Engineer: The target is the putative nuclease HARBI1 from Strongyloidea, possibly a single domain of it.

Target sequence: MVGAIDGTHVKIIAPRESEDSYVSRKGYHSINVGAIADLDTKFLWISVAFPGKALDSRVFRSNVLYRDFSAGRKQGVLLGDSAYRLENFLLKPYLGDRMTEPQRRFTEALQRGRVCVGRAFEALKRQFLSLHTELQYDPESAAKIINAAVCLRNLCIATSERVH

Starting nanobody, numbered sequentially: EVQLQESGGGLVQAGGSLRLSCAASGRTFLLLTMGWFRQAPGKEREFVAEIFVPVDLTYYADSVKGRFTISRDNAKNTVYLQMNSLKPEDTAVYYCAARLIVNLDVYYWGQGTQVTVSS

Co-folded model of the target and the binder:
């Protein structure tokens, strides 16, 4: 598996239970949707199980996919941002202005390779406007809707390819 | 660990072309970058070109942009350097270089292949 990993917030109405957990750092209620997308903006993995207060790195580290990569059961490389931990399978940018030339080239390549996950989220939210605005559902129902939208997005990408 | 084997060096007249190859073996699933450096006599080793393997993004030194092209065959774990419009100042030993995900600060080097461009 080769792809870029990131999170996006999908706004929801205030939930009846555990409301504080769903308050994002920006003050609105959300689900923190974790995702991996390939260069063609296809979603390879999603997580819809975490409230908006959860950090992107926690969303990923709590998932079976993380355990599979860590154990060597799954091979590949993920392109992350600075919020993720450096792992043998997860790359993150160097920060600051004191980079060596190889570190600078690496960071530029990583940033260019990560454009695809941002584009995947934009396309998803453009196609399914309620994911851009606010879902009028509890977290459990909202998660099902998000998962269905991602599946439909991937289907749209697949059906635009030529058969053979 | 990864091992790198270069081929394709030689003597060519100015304005000519040459294609270098580098095959990687060993722990190739950890490859982060593959590329080329060169060293002329009495000079420091300098960067020529590289591919960021996970997404096949390419980078070139300014001195070779537009003349050299780096490419990769994923199935063979082999990188190529197509060198066109060669100049006498391109004369050097060309080294294949790789980095692995597990140690971003360490280069693995090939043995080098001589490229000589005559005027």
């Amino acid at each position: 598996m080769v792809g870029a990993i990131d999170g996006t917030h999908v706004k929801i109405i205030a939930p009846r239970e555990s409301e504080d957990s769903y308050v994002s750092r920006k003050g609105y209620h959300s689900i923190n949707v974790g995702a991996i997308a390939d260069l063609d903006t296809k979603f390879l993995w999603i997580s819809v199980a975490f409230p908006g207060k959860a950090l992107d790195s926690r969303v990923f580290r709590s998932n079976v996919l993380y355990r599979d990569f860590s154990a060597g059961r799954k091979q590949g490389v993920l392109l992350g941002d600075s919020a993720y931990r450096l792992e043998n399978f997860l790359l993150k940018p160097y920060l600051g202005d004191r980079m060596t030339e190889p570190q600078r080239r690496f960071t530029e390549a990583l940033q260019r390779g990560r454009v695809c996950v941002g584009r995947a989220f934009e396309a998803l939210k453009r196609q399914f406007l309620s994911l851009h605005t606010e879902l009028q559902y509890d977290p459990e129902s909202a998660a099902k809707i998000i998962n269905a939208a991602v599946c439909l997005r991937n289907l749209c990408i697949a059906t635009s390819e030529r058969v053979h | 660990e990864v091992q790198l084997q270069e081929s394709g060096g030689g003597l060519v007249q100015a304005g000519g072309s040459l294609r270098l190859s580098c095959a990687a073996s060993g722990r190739t699933f950890l490859l982060l970058t593959m590329g080329w450096f060169r060293q002329a006599p009495g000079k420091e080793r300098e960067f020529v070109a590289e591919i960021f393997v996970p997404v096949d993004l390419t980078y070139y030194a300014d001195s070779v942009k537009g003349r050299f092209t780096i490419s990769r065959d994923n199935a063979k774990n082999t990188v190529y350097l197509q060198m066109n419009s060669l100049k006498p100042e391109d004369t050097a030993v060309y080294y294949c270089a790789a980095r692995l995900i597990v140690n971003l600060d360490v280069y693995y080097w090939g043995q080098g292949t001589q490229v000589t461009v005559s005027s």

Analyst: All structures and effects on binding here are computed estimates, untested by experiment.

Engineer: What does Y59F/R99I do?

Analyst: The modelled interaction gets stronger. In CDR2, Phe59 gives up tyrosine's hydrogen bond to the backbone of target Ala109, but still lies against Arg105 and Ala109 and adds Glu108. In CDR3, Arg99 bonded to the target's Pro102 backbone but sat near the like-charged Arg105; Ile99 makes no lasting contact. Relieving that repulsion may help, though neither substitution is isolated. Both carry forward.

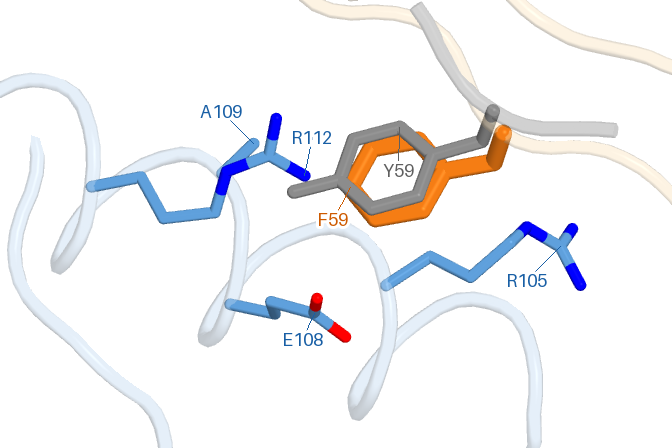
Y59F beside target Arg105, Glu108, Ala109 and Arg112, with the old side chain gray, the new one orange and target residues blue. These views use one predicted model apiece and draw its polar contacts as dashes; the description keeps to bonds found in a majority of the models.

Engineer: How does L104W in CDR3 fare?

Analyst: It ranks below the running best. Tryptophan presses on target Tyr94 and Phe106, which leucine only grazed, but binder Phe52 loses target Leu79 and binder Ile101 loses target Val77. The bulky ring may gain local contact by shifting the rest of the interface.

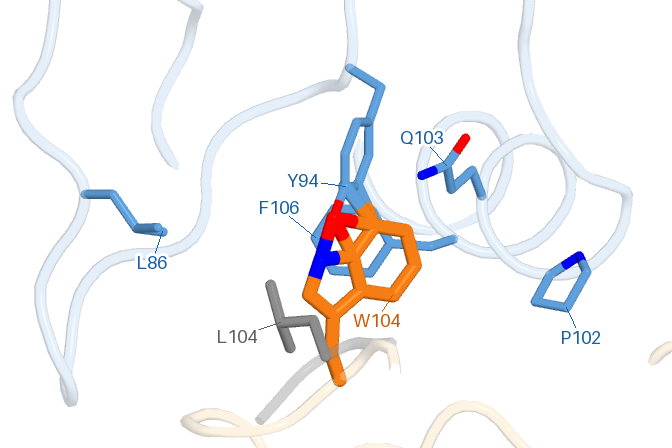
L104W near target Tyr94 and Phe106.

Engineer: What about L57I in CDR2?

Analyst: This variant is predicted to bind more tightly and becomes the running best. Isoleucine meets target Ala109 and Arg112 just as leucine did, while binder Leu32 picks up target Leu91. Branching closer to the backbone may seat the loop better.

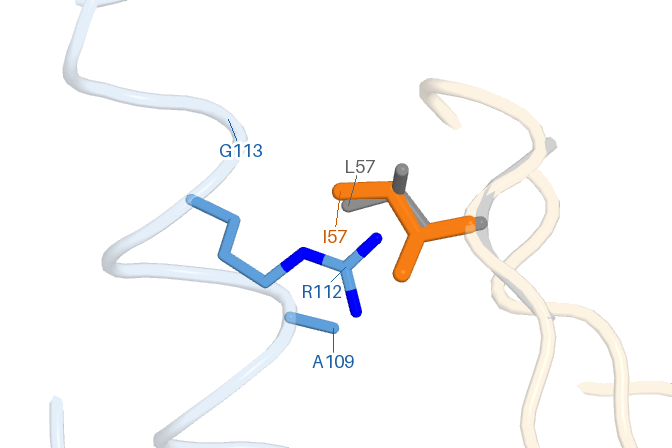
L57I with target Ala109, Arg112 and Gly113.

Engineer: And F29H/L32I/V53L?

Analyst: It scores above the running best, and all three substitutions stay. In CDR1, Ile32 keeps leucine's contacts with target Leu91 and Phe106. Binder positions 29 and 53 have no persistent target contact before or after. Elsewhere, binder Phe52 reaches target Leu110, binder Ile101 meets Phe89, and binder Asp105 hydrogen-bonds to Tyr94. That suggests a better overall fit, with no way to credit one substitution.

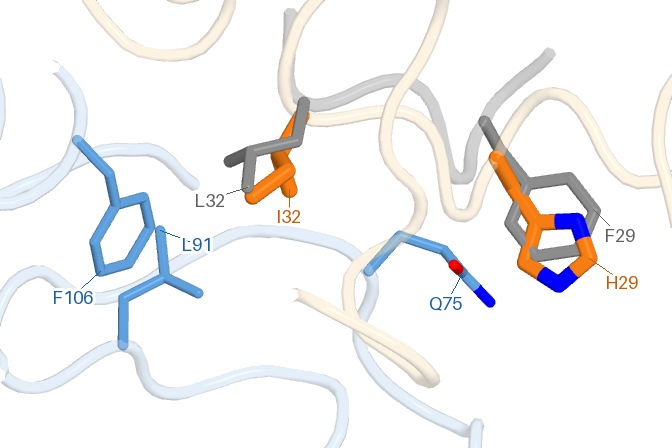
L32I and F29H, shown with target Gln75, Leu91 and Phe106.

Engineer: Where does F52M/F59Q/D105M land?

Analyst: Below the running best. In CDR2, Phe52 spans target Leu79, Leu91, Phe106, Ala109 and Leu110; methionine lets go of Leu79 and Leu91. Gln59 bonds to the target's Arg105 backbone but leaves Glu108 and Ala109. In CDR3, Met105 trades hydrogen bonds to target Tyr94 and Gln103 for packing against them, Pro102 and Phe106. Losing the aromatic rings plausibly outweighs the gains.

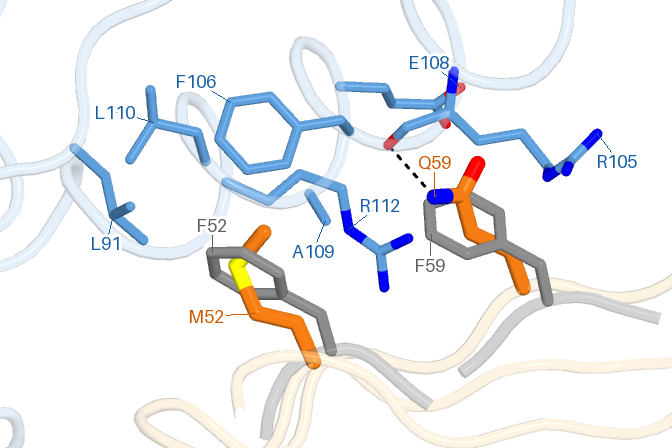
F52M and F59Q among target Leu91, Arg105, Phe106, Glu108, Ala109 and Leu110.

Engineer: What happens with V55K/L104I?

Analyst: The modelled interaction weakens. Lys55 in CDR2 touches target Leu39 and Gly113, as valine did, but brings a charge to a nonpolar spot. Ile104 keeps target Phe106 and exchanges Leu86 for Tyr94. Either the charge or the altered shape could be responsible.

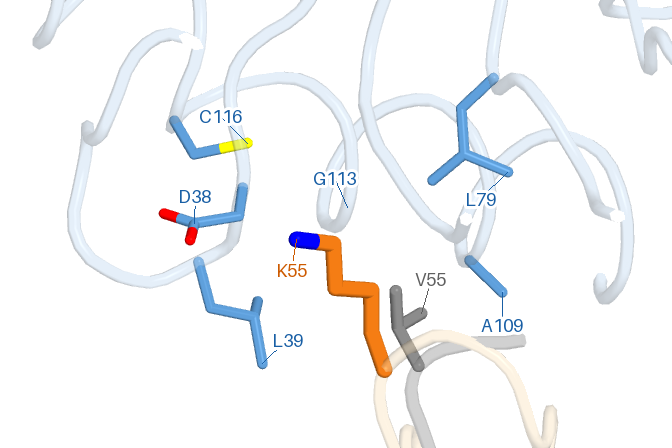
V55K near target Leu39 and Gly113.

Engineer: And F52Y alone?

Analyst: It is predicted to bind more weakly. The ring keeps target Leu91, Phe106, Ala109 and Leu110 but loses Leu79. The only chemical difference is a hydroxyl, which this hydrophobic patch probably accommodates poorly.

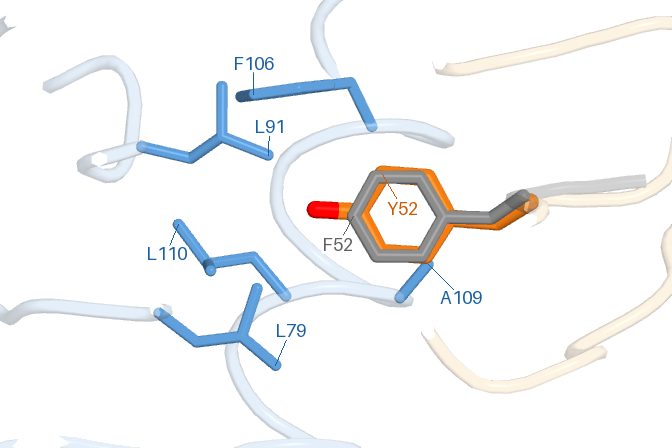
F52Y among target Leu79, Leu91, Phe106, Ala109 and Leu110.

Engineer: How about L30S/I32F/F59Y?

Analyst: It ranks far lower. In CDR1, Ser30 brushes target Asn88, where leucine had no regular contact. Phe32 keeps target Leu91 but swaps Phe106 for Val77, and binder Ile101 loses target Phe89. Tyr59 hydrogen-bonds to target Glu108 and the backbones of Arg105 and Ala109, yet those bonds do not rescue the variant. The larger ring at 32 may disturb the packing, but it is not tested alone.

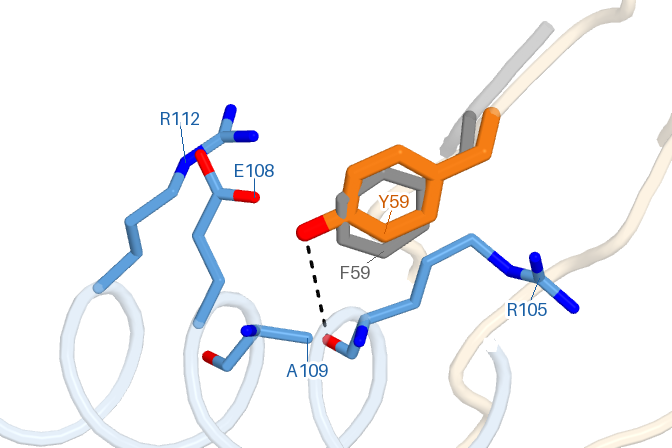
F59Y beside target Arg105, Glu108, Ala109 and Arg112.

Engineer: What does Y107A in CDR3 change?

Analyst: The variant scores about level with the running best, which keeps Tyr107. Alanine gives up tyrosine's contact with target Pro102 and its hydrogen bond to Arg105. Binder Asp105 also loses its bonds to target Tyr94 and Gln103. These interactions apparently add little overall, perhaps because water can satisfy the same polar groups.

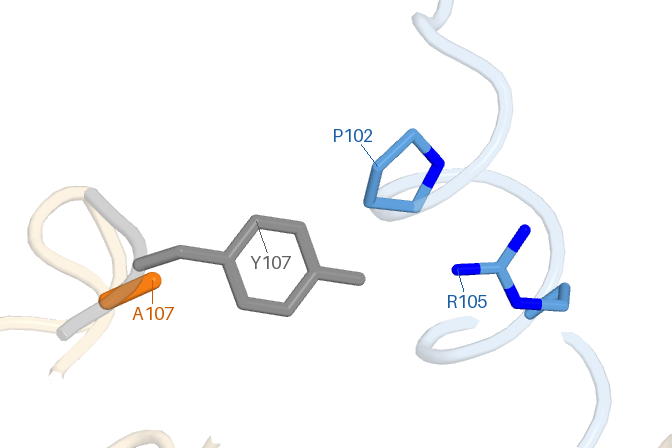
Y107A near target Pro102 and Arg105.

Engineer: What comes of F52L/L104W?

Analyst: Predicted binding is far weaker. The model cannot place this binder reliably, so there are no new contacts to interpret. The variant replaces both the ring on the target's hydrophobic patch and the leucine against target Leu86 and Phe106. Tryptophan at 104 already ranked lower alone, and shrinking binder Phe52 may compound that.

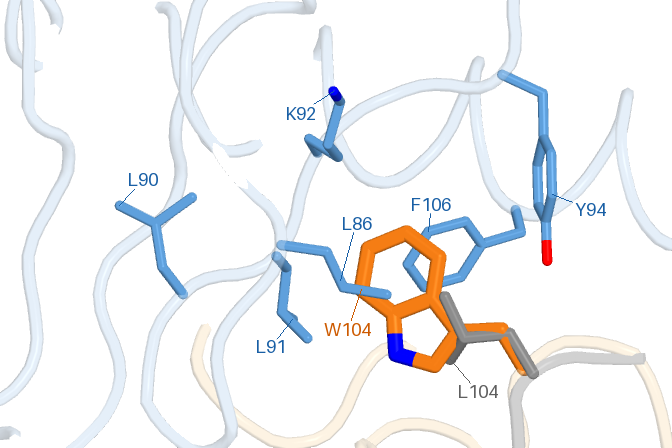
L104W with target Leu86, Leu91, Tyr94 and Phe106.

Engineer: And P54R/F59I/L104W?

Analyst: It scores below the running best, and the binder docks differently. Pro54 in CDR2 skimmed target Val2, Val77 and Leu79, whereas Arg54 meets Leu152. Ile59 moves to target Ser130, Tyr137 and Ile145, and Trp104 to Ala123, Arg126, Gln127 and Arg153. The move suggests a poorer fit at the original site, but says little about each substitution.

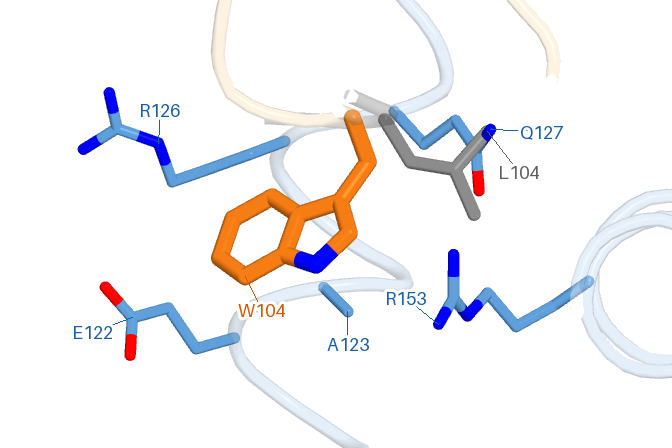
L104W near target Ala123, Arg126, Gln127 and Arg153, with the old binder laid onto the new pose.

Engineer: How does P54Y do?

Analyst: The modelled interaction gets weaker. Tyrosine rests on target Val2, Leu79 and Leu91, making fuller contact than proline, but binder Phe52 loses Leu79. The newcomer may compete with Phe52 for space, and the loop also loses proline's rigidity.

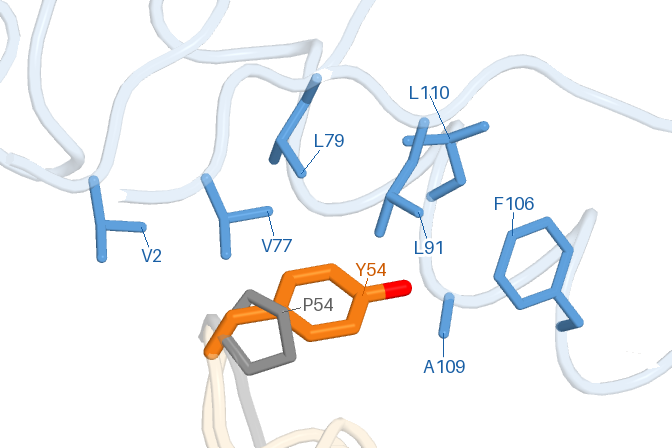
P54Y near target Val2, Val77, Leu79 and Leu91.

Engineer: What about P54K?

Analyst: That ranks lower too. Lysine lies along target Val2 and Val77, while binder Phe52 slips off Leu79 and Leu110. Since aromatic and charged replacements both disturb Phe52, proline's compact shape or backbone constraint seems more relevant than charge alone.

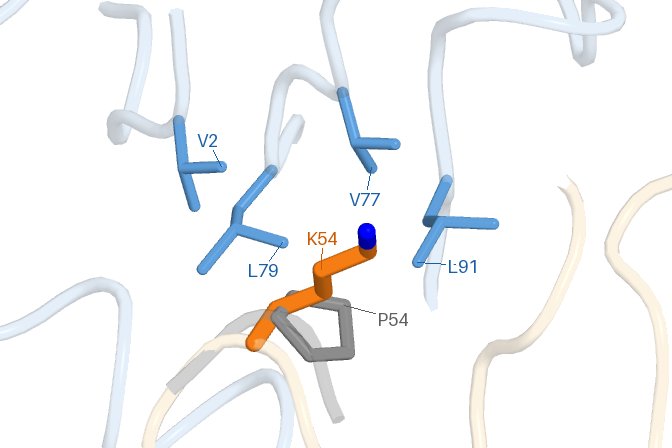
P54K beside target Val2, Val77, Leu79 and Leu91.

Engineer: What is the result for E50L/P54L/I57R?

Analyst: It scores far below the running best, with no trustworthy binding arrangement. In CDR2, Leu50 cannot form glutamate's salt bridge to target Arg105, and Leu54 removes the proline. In the earlier pose, Arg57 would bring a positive charge near target Arg112. Each is a plausible cost, but their shares are unknown.

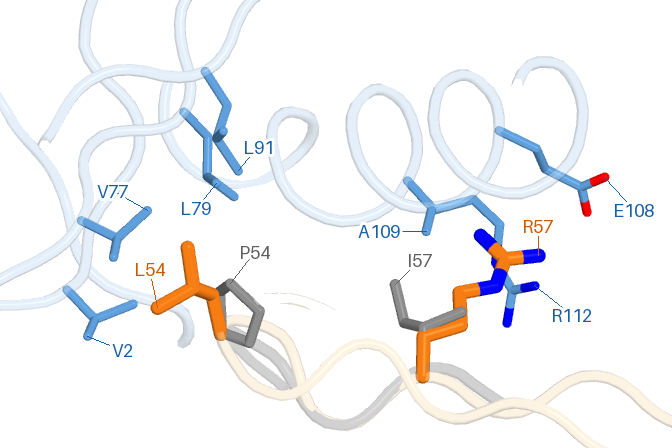
I57R and P54L laid onto the earlier design's pose, near target Val2, Val77, Ala109 and Arg112.

Engineer: And P54L/L104M?

Analyst: The prediction is weaker binding. Leu54 settles against target Val2 and Val77, and binder Phe52 again loses Leu79 and Leu110. Met104 keeps target Phe106 but trades Leu86 for Tyr94. The effect on Phe52 echoes P54K, which points to the missing proline, though methionine may contribute.

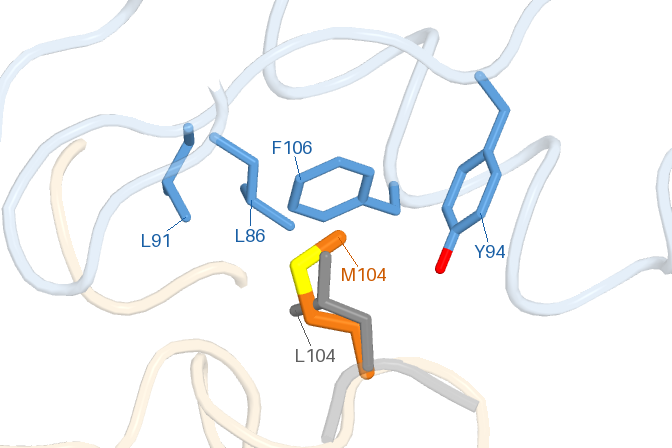
L104M among target Leu86, Leu91, Tyr94 and Phe106.

Engineer: How does F52Y/D105S/Y107F compare?

Analyst: It ranks under the running best. Tyr52 again misses target Leu79. Ser105 lacks aspartate's bonds to target Tyr94 and Gln103, and Phe107 keeps target Pro102 without bonding to Arg105. Y107A shed those same bonds with little effect, while F52Y ranked lower alone, so Tyr52 is the likeliest cause.

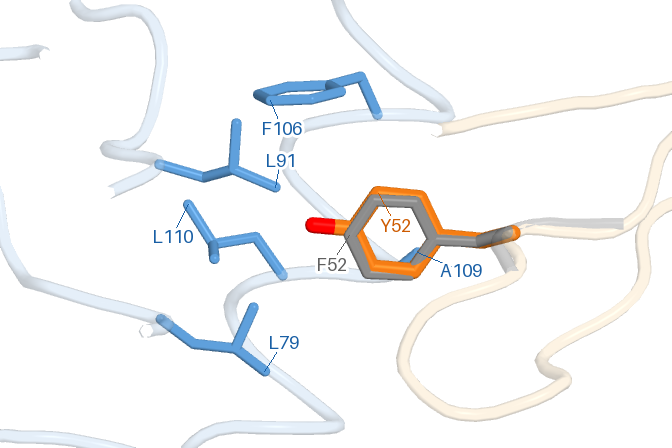
F52Y against target Leu79, Leu91, Phe106, Ala109 and Leu110.

Engineer: Which design is best overall?

Analyst: The one carrying F29H/L32I/V53L/L57I/Y59F/R99I. It ranks far above the start, and its interface is predicted with confidence.

Final sequence: EVQLQESGGGLVQAGGSLRLSCAASGRTHLLITMGWFRQAPGKEREFVAEIFLPVDITFYADSVKGRFTISRDNAKNTVYLQMNSLKPEDTAVYYCAAILIVNLDVYYWGQGTQVTVSS

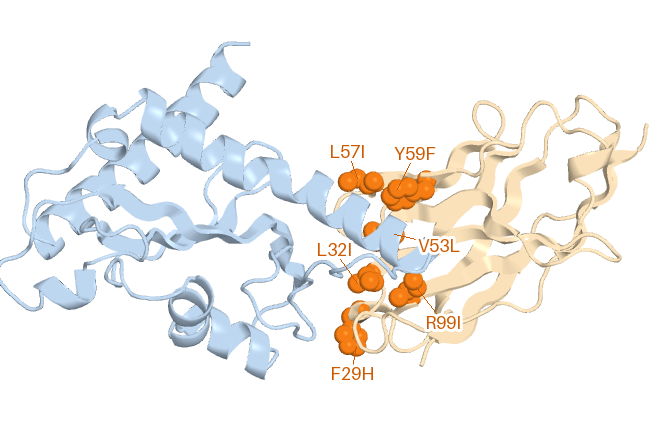
The final complex, with the target pale blue, the binder pale orange and side chains that differ from the start as orange spheres.

Engineer: So what does this target want from a binder?

Analyst: The predictions favor snug hydrophobic packing centred on binder Phe52, which covers target Leu79, Leu91, Phe106, Ala109 and Leu110. Around it, the best design uses aliphatic side chains: Ile32 on target Leu91 and Phe106, Val55 on Leu39 and Gly113, Ile57 on Ala109 and Arg112, Ile101 on Asn88, Phe89 and Leu91, and Leu104 on Leu86 and Phe106. Binder Pro54 hardly touches the target but appears to keep Phe52 seated.

Target Arg105 is met by binder Phe47, Phe59 and a salt bridge from Glu50, with a neutral residue at binder position 99, though these contributions are not separated. The hydrogen bonds from binder Asp105 and Tyr107 look dispensable.

The predictions argue against a hydroxyl at binder position 52, replacing Pro54 and tryptophan at 104. Less certainly, they disfavor a ring at 32 and positive charge at 55 or 57. Extra contact at one position tends not to pay when it pulls Phe52 off its patch.